The target is serine/threonine-protein kinase BRI1-like protein 2 from Triticinae, possibly just one domain of it: MAGIDLSGNSLSQEIPGGLTTLLGLRYLNLSGNHLSGCIPEDIGNLVLLESLDLSQNQLSGEIPPSFAALKAMSALNLSTNDLSGRIPTGSQLQTLVDPSIYSNNPGLCGFPLKDCVNSSDTDAK

The starting binder is an antibody Fv: VH: DVQLQESGPGLVKPSQSLSLTCSVTGYYIIYGQEWNWIRQFPGNKLEWMGYITGKGNINYNPSLKNRVSITRDTSKNQFFLKLNSVTAEDTARYYCTRRRQSYFYWGQGTLVTVSA VL: DIVMTQSQKFMSTSVGDRVSITCKASQNIFKSLAWYQQKPGQSPKLLIYSATKRHTGVPDRFTGSGSGTDFTLTINNMKSEDLADYFCQQSENRPYTFGAGTKLELK

This is the structural model for those sequences.
Amino acid sequence: MAGIDLSGNSLSQEIPGGLTTLLGLRYLNLSGNHLSGCIPEDIGNLVLLESLDLSQNQLSGEIPPSFAALKAMSALNLSTNDLSGRIPTGSQLQTLVDPSIYSNNPGLCGFPLKDCVNSSDTDAK
Amino acid sequence: DVQLQESGPGLVKPSQSLSLTCSVTGYYIIYGQEWNWIRQFPGNKLEWMGYITGKGNINYNPSLKNRVSITRDTSKNQFFLKLNSVTAEDTARYYCTRRRQSYFYWGQGTLVTVSA
Amino acid sequence: DIVMTQSQKFMSTSVGDRVSITCKASQNIFKSLAWYQQKPGQSPKLLIYSATKRHTGVPDRFTGSGSGTDFTLTINNMKSEDLADYFCQQSENRPYTFGAGTKLELK
Repeated sequence: MAGIDLSGNSLSQEIPGGLTTLLGLRYLNLSGNHLSGCIPEDIGNLVLLESLDLSQNQLSGEIPPSFAALKAMSALNLSTNDLSGRIPTGSQLQTLVDPSIYSNNPGLCGFPLKDCVNSSDTDAK
Repeated sequence: DVQLQESGPGLVKPSQSLSLTCSVTGYYIIYGQEWNWIRQFPGNKLEWMGYITGKGNINYNPSLKNRVSITRDTSKNQFFLKLNSVTAEDTARYYCTRRRQSYFYWGQGTLVTVSA
Repeated sequence: DIVMTQSQKFMSTSVGDRVSITCKASQNIFKSLAWYQQKPGQSPKLLIYSATKRHTGVPDRFTGSGSGTDFTLTINNMKSEDLADYFCQQSENRPYTFGAGTKLELK
């Protein structure tokens, strides 16, 4: 099984850290739930991931820098969450030029969104 | 740098409400972070009380049984703790914190004593 | 709730020693664990996050290891400034929970 689709459910906890150990995963859709907390820091372990949809949840914090390791990614949707900080850069990730991927996350900045313009807007280290 | 500073009365009478303010500098709280309250009891036990996010989403520790309320004022860049019906068991050092990934960044903490 | 257990409340040690502090989770938390140092009168200071990752500015004598339910903070070449309380914290599930702490003392 290369994909998980749990979209449109009432999942209400954090994304389990154990999800990042499913190294064969190519497709993950958790959109349209009540998931909260941060995107797992080790998400970049899923190097085969081609499609990721975490949209329409209550995810908070920063997009993990390990997103830069997701070199197979062709479809991404993180819209409509409470994410903040600078969007990670990476050769594959920067090919995803549609700003709607990140829309409705007022704290996010950096390509393909508007540049991070001062230290208080970008201080998400 | 992001700085978190707690303020409020250090002494509260039993059965009244405890109210604290966290003032944040160096970051706008309206952005998507978890803005938490954590308390440390005598004997060093730590208890996460809850958080509010930049969009106003709230999660509380169920152990507090609806006594806790966390709110924010984005125009002042502050968030607040209210704990109702306090007893001596609520005596603790109260911290406001910012969650980063799997960990917290802590304010200085303020001691609140509940005593007649 | 996930219970975090630090079985040793006190540990006696000497400068230069290798010290290992353990933390056990009541269920699998994968790598969703942080270690904090707390000195008297101070707020907790982050040492290790995601079980093994050292926070910026933390000396390399501090290392974290483990995953799942069993975690260890190791201090190599213990120094006098390392005398403090040490807490683990899980972030896998709400409510977020902490160990009761381990206090390092000189022999």

Binder residues carry H: (heavy) or L: (light), target residues have no prefix, and numbering is sequential along each chain. The site is mostly loops and rich in acids. The heavy chain's CDR-H1 reaches Ser84, CDR-H2 meets Asp82, and CDR-H3 forms salt bridges with Glu14 and Glu62, while the light chain lies against Glu14, Gly17, Gly18 and Glu41.

Every structure and outcome here is a computed prediction, with no assay behind it. Each candidate is compared with the reference, the best design so far.

Does the candidate with H:Y27L and H:K55R hold the target more tightly?

Result: Seemingly not; its predicted grip loosens greatly. In the reference, H:Tyr27 hydrogen-bonds to Ser84, and H:Lys55 bonds to Asn81, Asp82 and Asn104. The candidate cannot be placed reliably, so neither swap can be singled out.

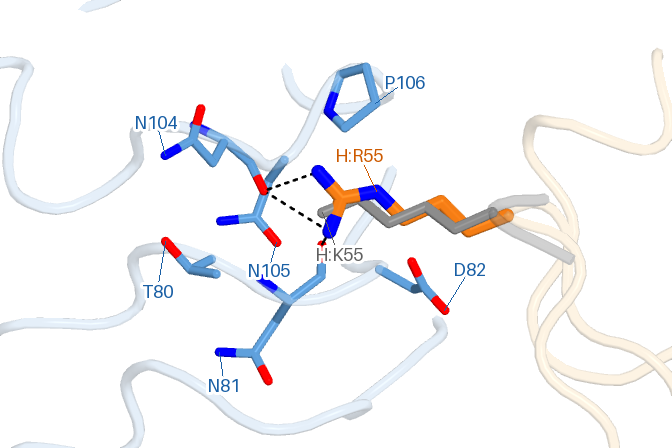
H:K55R near Asn81, Asp82 and Asn104, with the old side chain gray, the new one orange and target residues blue. Dashes in these pictures mark polar contacts in a single prediction; the discussion ignores those that don't recur across predictions.

Is a candidate with H:Q33N and L:F30W at least as good as the reference?

Result: Yes, it is predicted to surpass it. H:Asn33 gives up glutamine's hydrogen bond to Ser84, while the larger L:Trp30 still covers Gly17 and Gly18 and also reaches Thr21. Glycines leave room for a flat ring, which may help, but the credit is shared. Both swaps enter the reference.

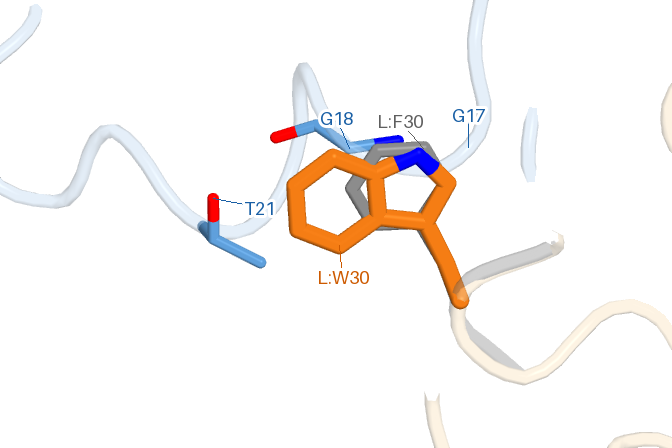
L:F30W beside Gly17, Gly18 and Thr21.

Do H:Y27H and L:R94L strengthen or weaken binding?

Result: They are predicted to weaken it greatly. No dependable pose emerges. Leucine cannot make L:Arg94's hydrogen bonds to Ser36 and the Ser12 backbone, a plausible cost, though H:Tyr27's bond to Ser84 is also at stake.

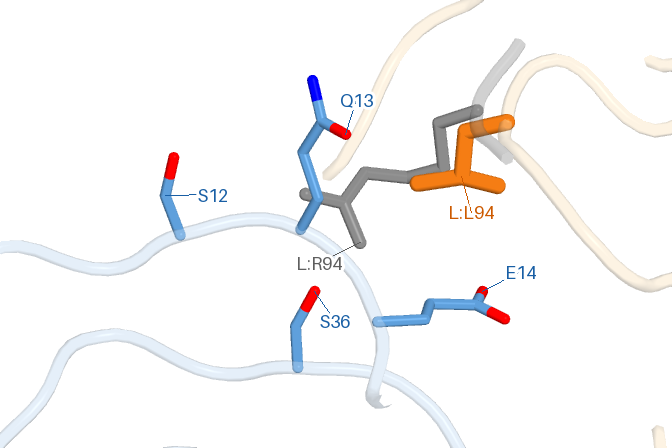
L:R94L near Ser12, Glu14 and Ser36.

What is H:K55R alone likely to do to binding?

Result: Likely nothing. Arginine keeps lysine's charge and its bonds to Asp82 and the Asn81 and Asn104 backbones, though it lies less closely against Asn81 and Pro106. The preserved bonding probably explains the tie, and lysine stays.

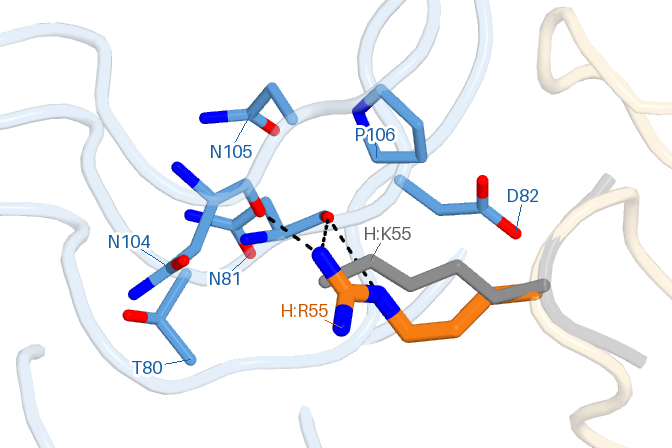
H:K55R among Asn81, Asp82 and Pro106.

True or false: the L:S32K candidate and the reference bind about equally?

Result: False; the candidate is predicted to bind better. L:Ser32 in CDR-L1 has no lasting contact, whereas lysine reaches the Ile15 backbone with a hydrogen bond. Its positive charge probably also suits neighbouring Glu14. This becomes the reference.

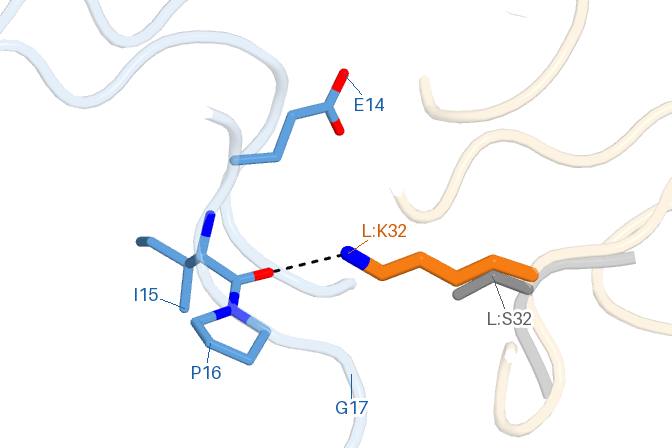
L:S32K beside Glu14 and Ile15.

How do H:G32R and H:N33Q change binding?

Result: They sharply erode predicted binding. H:Arg32 gains a salt bridge to Asp82 and a bond to the Asn81 backbone, and H:Gln33 regains Ser84, but H:Lys55 loses its backbone bond to Asp82. Perhaps a bulky residue in glycine's place disturbs CDR-H2, though the pair leaves the cause open.

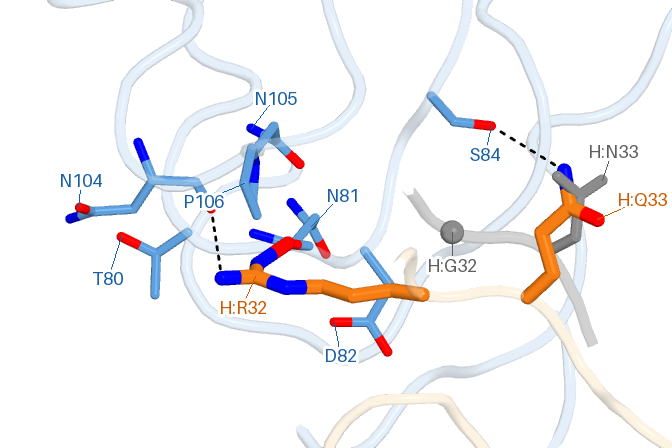
H:G32R and H:N33Q near Asn81, Asp82 and Ser84.

Does the candidate with H:R99F and L:R94P grip more tightly?

Result: Seemingly not; the modelled grip is far looser. Its pose is uncertain. Phenylalanine cannot form H:Arg99's salt bridge to Glu14, and proline lacks both a backbone NH and a polar side chain to replace L:Arg94's bonds to Gln13 and Ser36. Losing two positive charges plausibly hurts on this acidic surface.

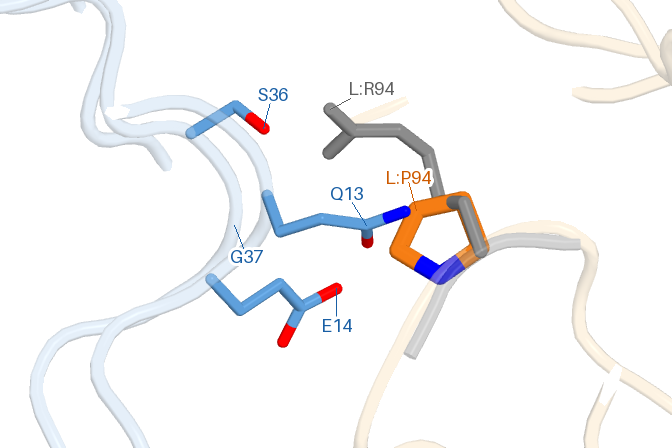
L:R94P, laid onto the earlier design's pose, near Gln13, Glu14 and Ser36.

With H:Y31F and H:Q101E, does the candidate at least match the reference?

Result: No, its predicted binding falls short. H:Phe31 rests against Gly107 just as tyrosine does. H:Gln101 only grazes Glu41, but glutamate presses a like charge against it, making repulsion the likelier explanation.

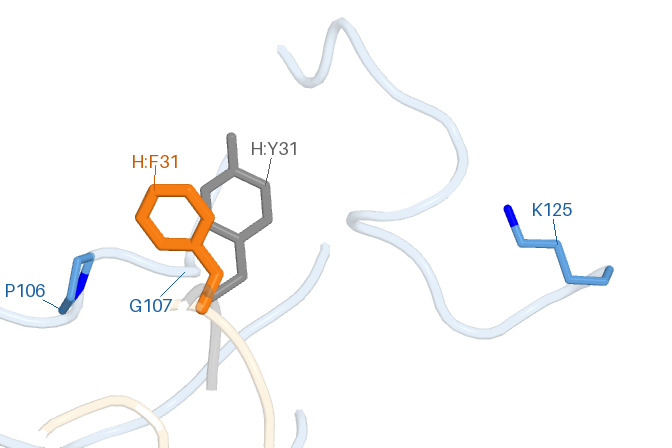
H:Y31F near Pro106, Gly107 and Lys125.

Are H:Y27L and L:N93D predicted to strengthen or weaken binding?

Result: They are predicted to weaken it. H:27 makes only glancing contact as either residue, and L:Asp93 sits against Gln13 as asparagine does. L:Arg94 loses its backbone bond to Gln13, and gains elsewhere, including an H:Arg98 salt bridge to Glu62, apparently do not compensate. An added acid near Glu14 may be unwelcome.

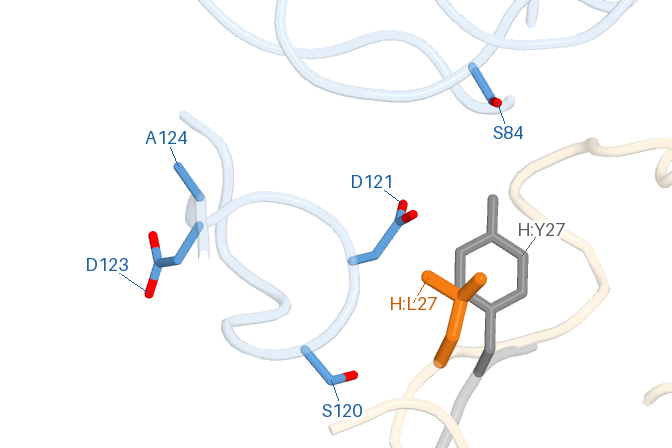
H:Y27L near Ser84, Asp121 and Asp123.

What is H:Y31H likely to do?

Result: Likely nothing to binding. Histidine keeps tyrosine's contact with Gly107 and adds a backbone bond to Ser84, evidently too little to matter. Tyrosine stays.

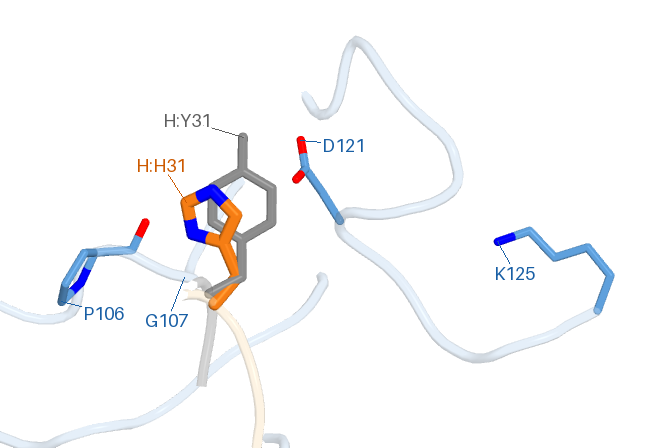
H:Y31H near Pro106 and Gly107.

True or false: a candidate with H:Y27L and L:N93F binds about as well as the reference?

Result: False; its predicted binding is better, and both swaps are kept. H:Leu27 just brushes Ser120, and L:Phe93 touches Gln13 less than asparagine does, so contacts do not explain the gain. Since the same leucine with L:Asp93 fares worse, L:93 appears to prefer phenylalanine to an acid.

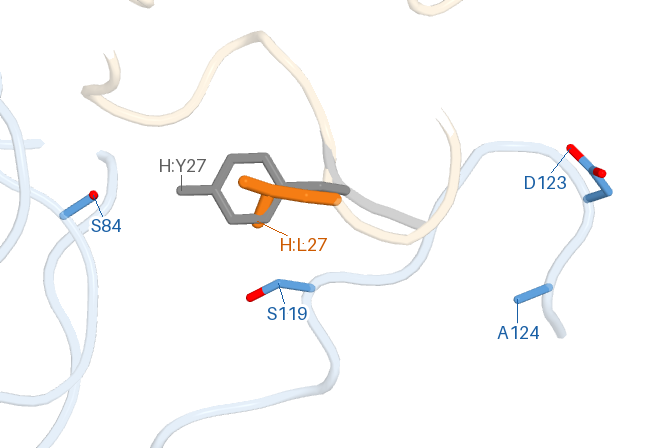
H:Y27L near Ser84, Asp123 and Ala124.

How do H:T53S and H:K55R change binding?

Result: They leave predicted binding as it is. H:Ser53 drops threonine's hydrogen bond to Asp82, while H:Arg55 keeps lysine's bonds to Asn81, Asp82 and Asn104. Those may be enough to hold CDR-H2. Neither swap is kept.

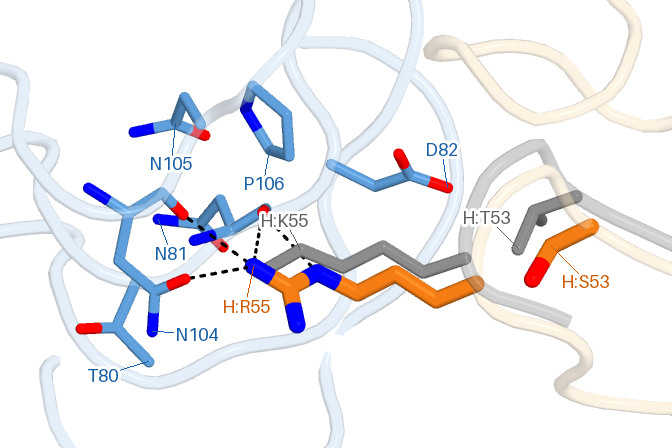
H:K55R and H:T53S near Asn81, Asp82 and Asn104.

Does H:K55R alone tighten the current reference's hold?

Result: Seemingly not; the predicted grip stays similar. Arginine loses one bond to Asn104 and the contact with Pro106, yet still bonds to the target backbone. Either long, positive side chain seems to serve.

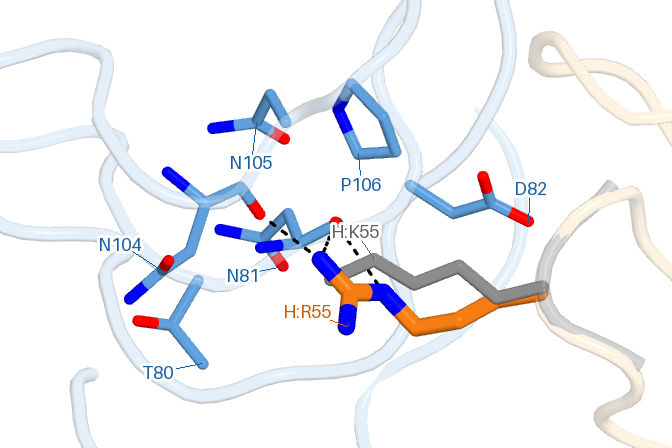
H:K55R beside Asp82, Asn104 and Pro106.

Is the L:S91D candidate at least as good as the reference?

Result: No, it is predicted to fall far short. L:Ser91 in CDR-L3 merely skims Glu14, and aspartate puts a negative charge close to it. This lone swap is the clearest sign that acids are probably repelled here.

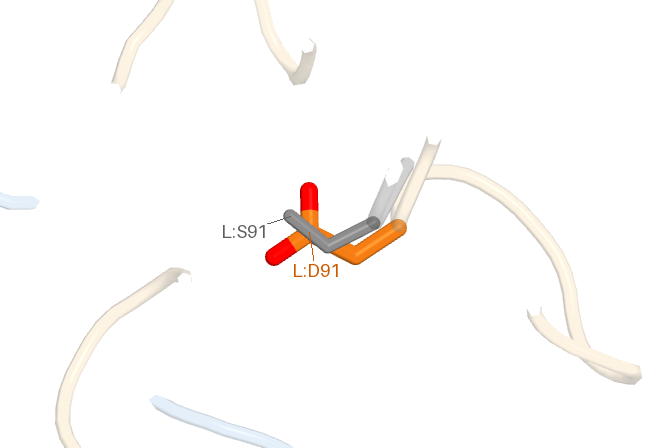
L:S91D, with no target residue close enough to be drawn.

Does H:Y31N strengthen or weaken binding?

Result: Neither; predicted binding stays about the same. Like histidine, asparagine keeps Gly107 and adds a backbone bond to Ser84, while a bond to Asp82 shifts from H:Gly54 to H:Asn57. An aromatic ring seems unnecessary at H:31, though tyrosine remains.

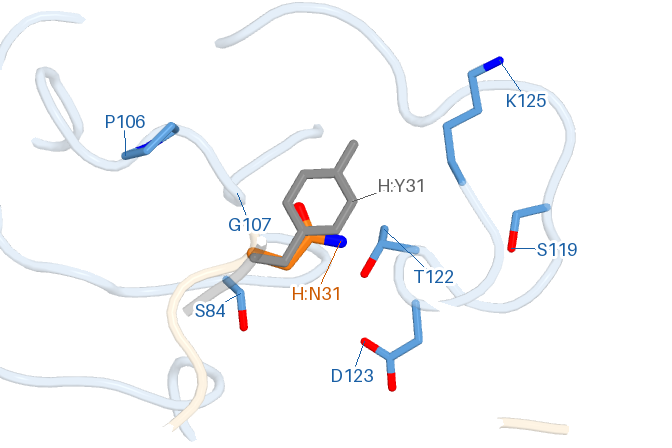
H:Y31N near Ser84, Pro106 and Gly107.

What are L:K32W and L:S50Y likely to do to binding?

Result: Likely diminish it greatly. L:Trp32 trades lysine's bond to Ile15 for contact with Pro40 and Glu41. L:Tyr50 trades serine's bond to Glu41 for bonds to Asp42. L:Arg94 gains a salt bridge to Glu14 but loses its bond to Gln13, and H:Lys55 loses one to Asn104. Two large rings may shift the fit, besides removing a useful charge.

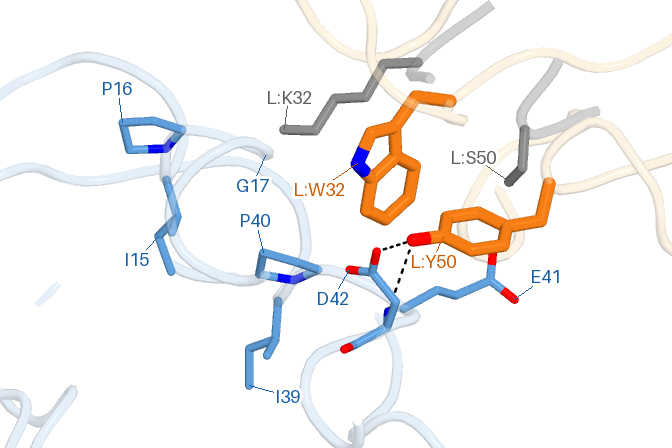
L:K32W and L:S50Y near Ile15, Pro40, Glu41 and Asp42.

True or false: the H:Y28S candidate and the reference bind about equally?

Result: False; the candidate is expected to bind better, and the swap is kept. H:Tyr28 leans on Thr122, whereas serine makes no persistent contact. H:Lys55 settles against Asn104, and L:Trp30 leaves Thr21. These contacts do not readily explain the gain; perhaps less bulk lets CDR-H1 sit more comfortably.

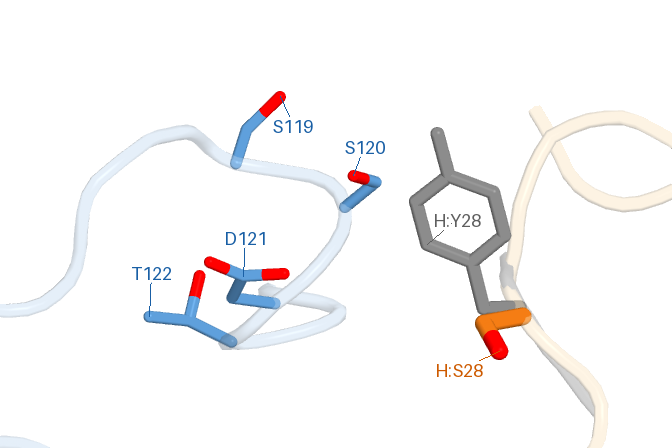
H:Y28S near Asp121 and Thr122.

That candidate is the best overall, with predicted binding far better than the start and a confidently modelled interface. It carries H:Y27L, H:Y28S, H:Q33N, L:F30W, L:S32K and L:N93F: VH: DVQLQESGPGLVKPSQSLSLTCSVTGLSIIYGNEWNWIRQFPGNKLEWMGYITGKGNINYNPSLKNRVSITRDTSKNQFFLKLNSVTAEDTARYYCTRRRQSYFYWGQGTLVTVSA VL: DIVMTQSQKFMSTSVGDRVSITCKASQNIWKKLAWYQQKPGQSPKLLIYSATKRHTGVPDRFTGSGSGTDFTLTINNMKSEDLADYFCQQSEFRPYTFGAGTKLELK

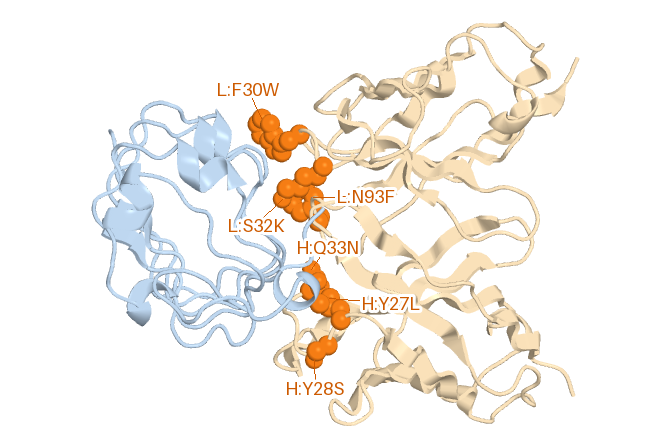
The final complex, with the target pale blue, the binder pale orange and the changed side chains as orange spheres.

So what does this target want? The predictions favor positive side chains facing its acids. In the final model, H:Arg99 and L:Lys32 pair with Glu14, H:Arg98 and H:Arg100 with Glu62 and Asp123, and L:Lys53 with Glu41. They also favor lysine or arginine at H:55 by Asp82 and Asn104, L:Arg94 bonding to Gln13 and Ser36, and a broad ring at L:30 over Gly17 and Gly18. In CDR-H1, serine beats tyrosine at H:28, glycine at H:32 bonds through its backbone to Gly61 and Ser84, and H:31 is tolerant.

The predictions disfavor an acid at L:91. With less certainty, because those swaps come in pairs, they also argue against acids at L:93 and H:101, removing the arginines at L:94 and H:99, and adding bulk at H:32 or at L:32 and L:50 together.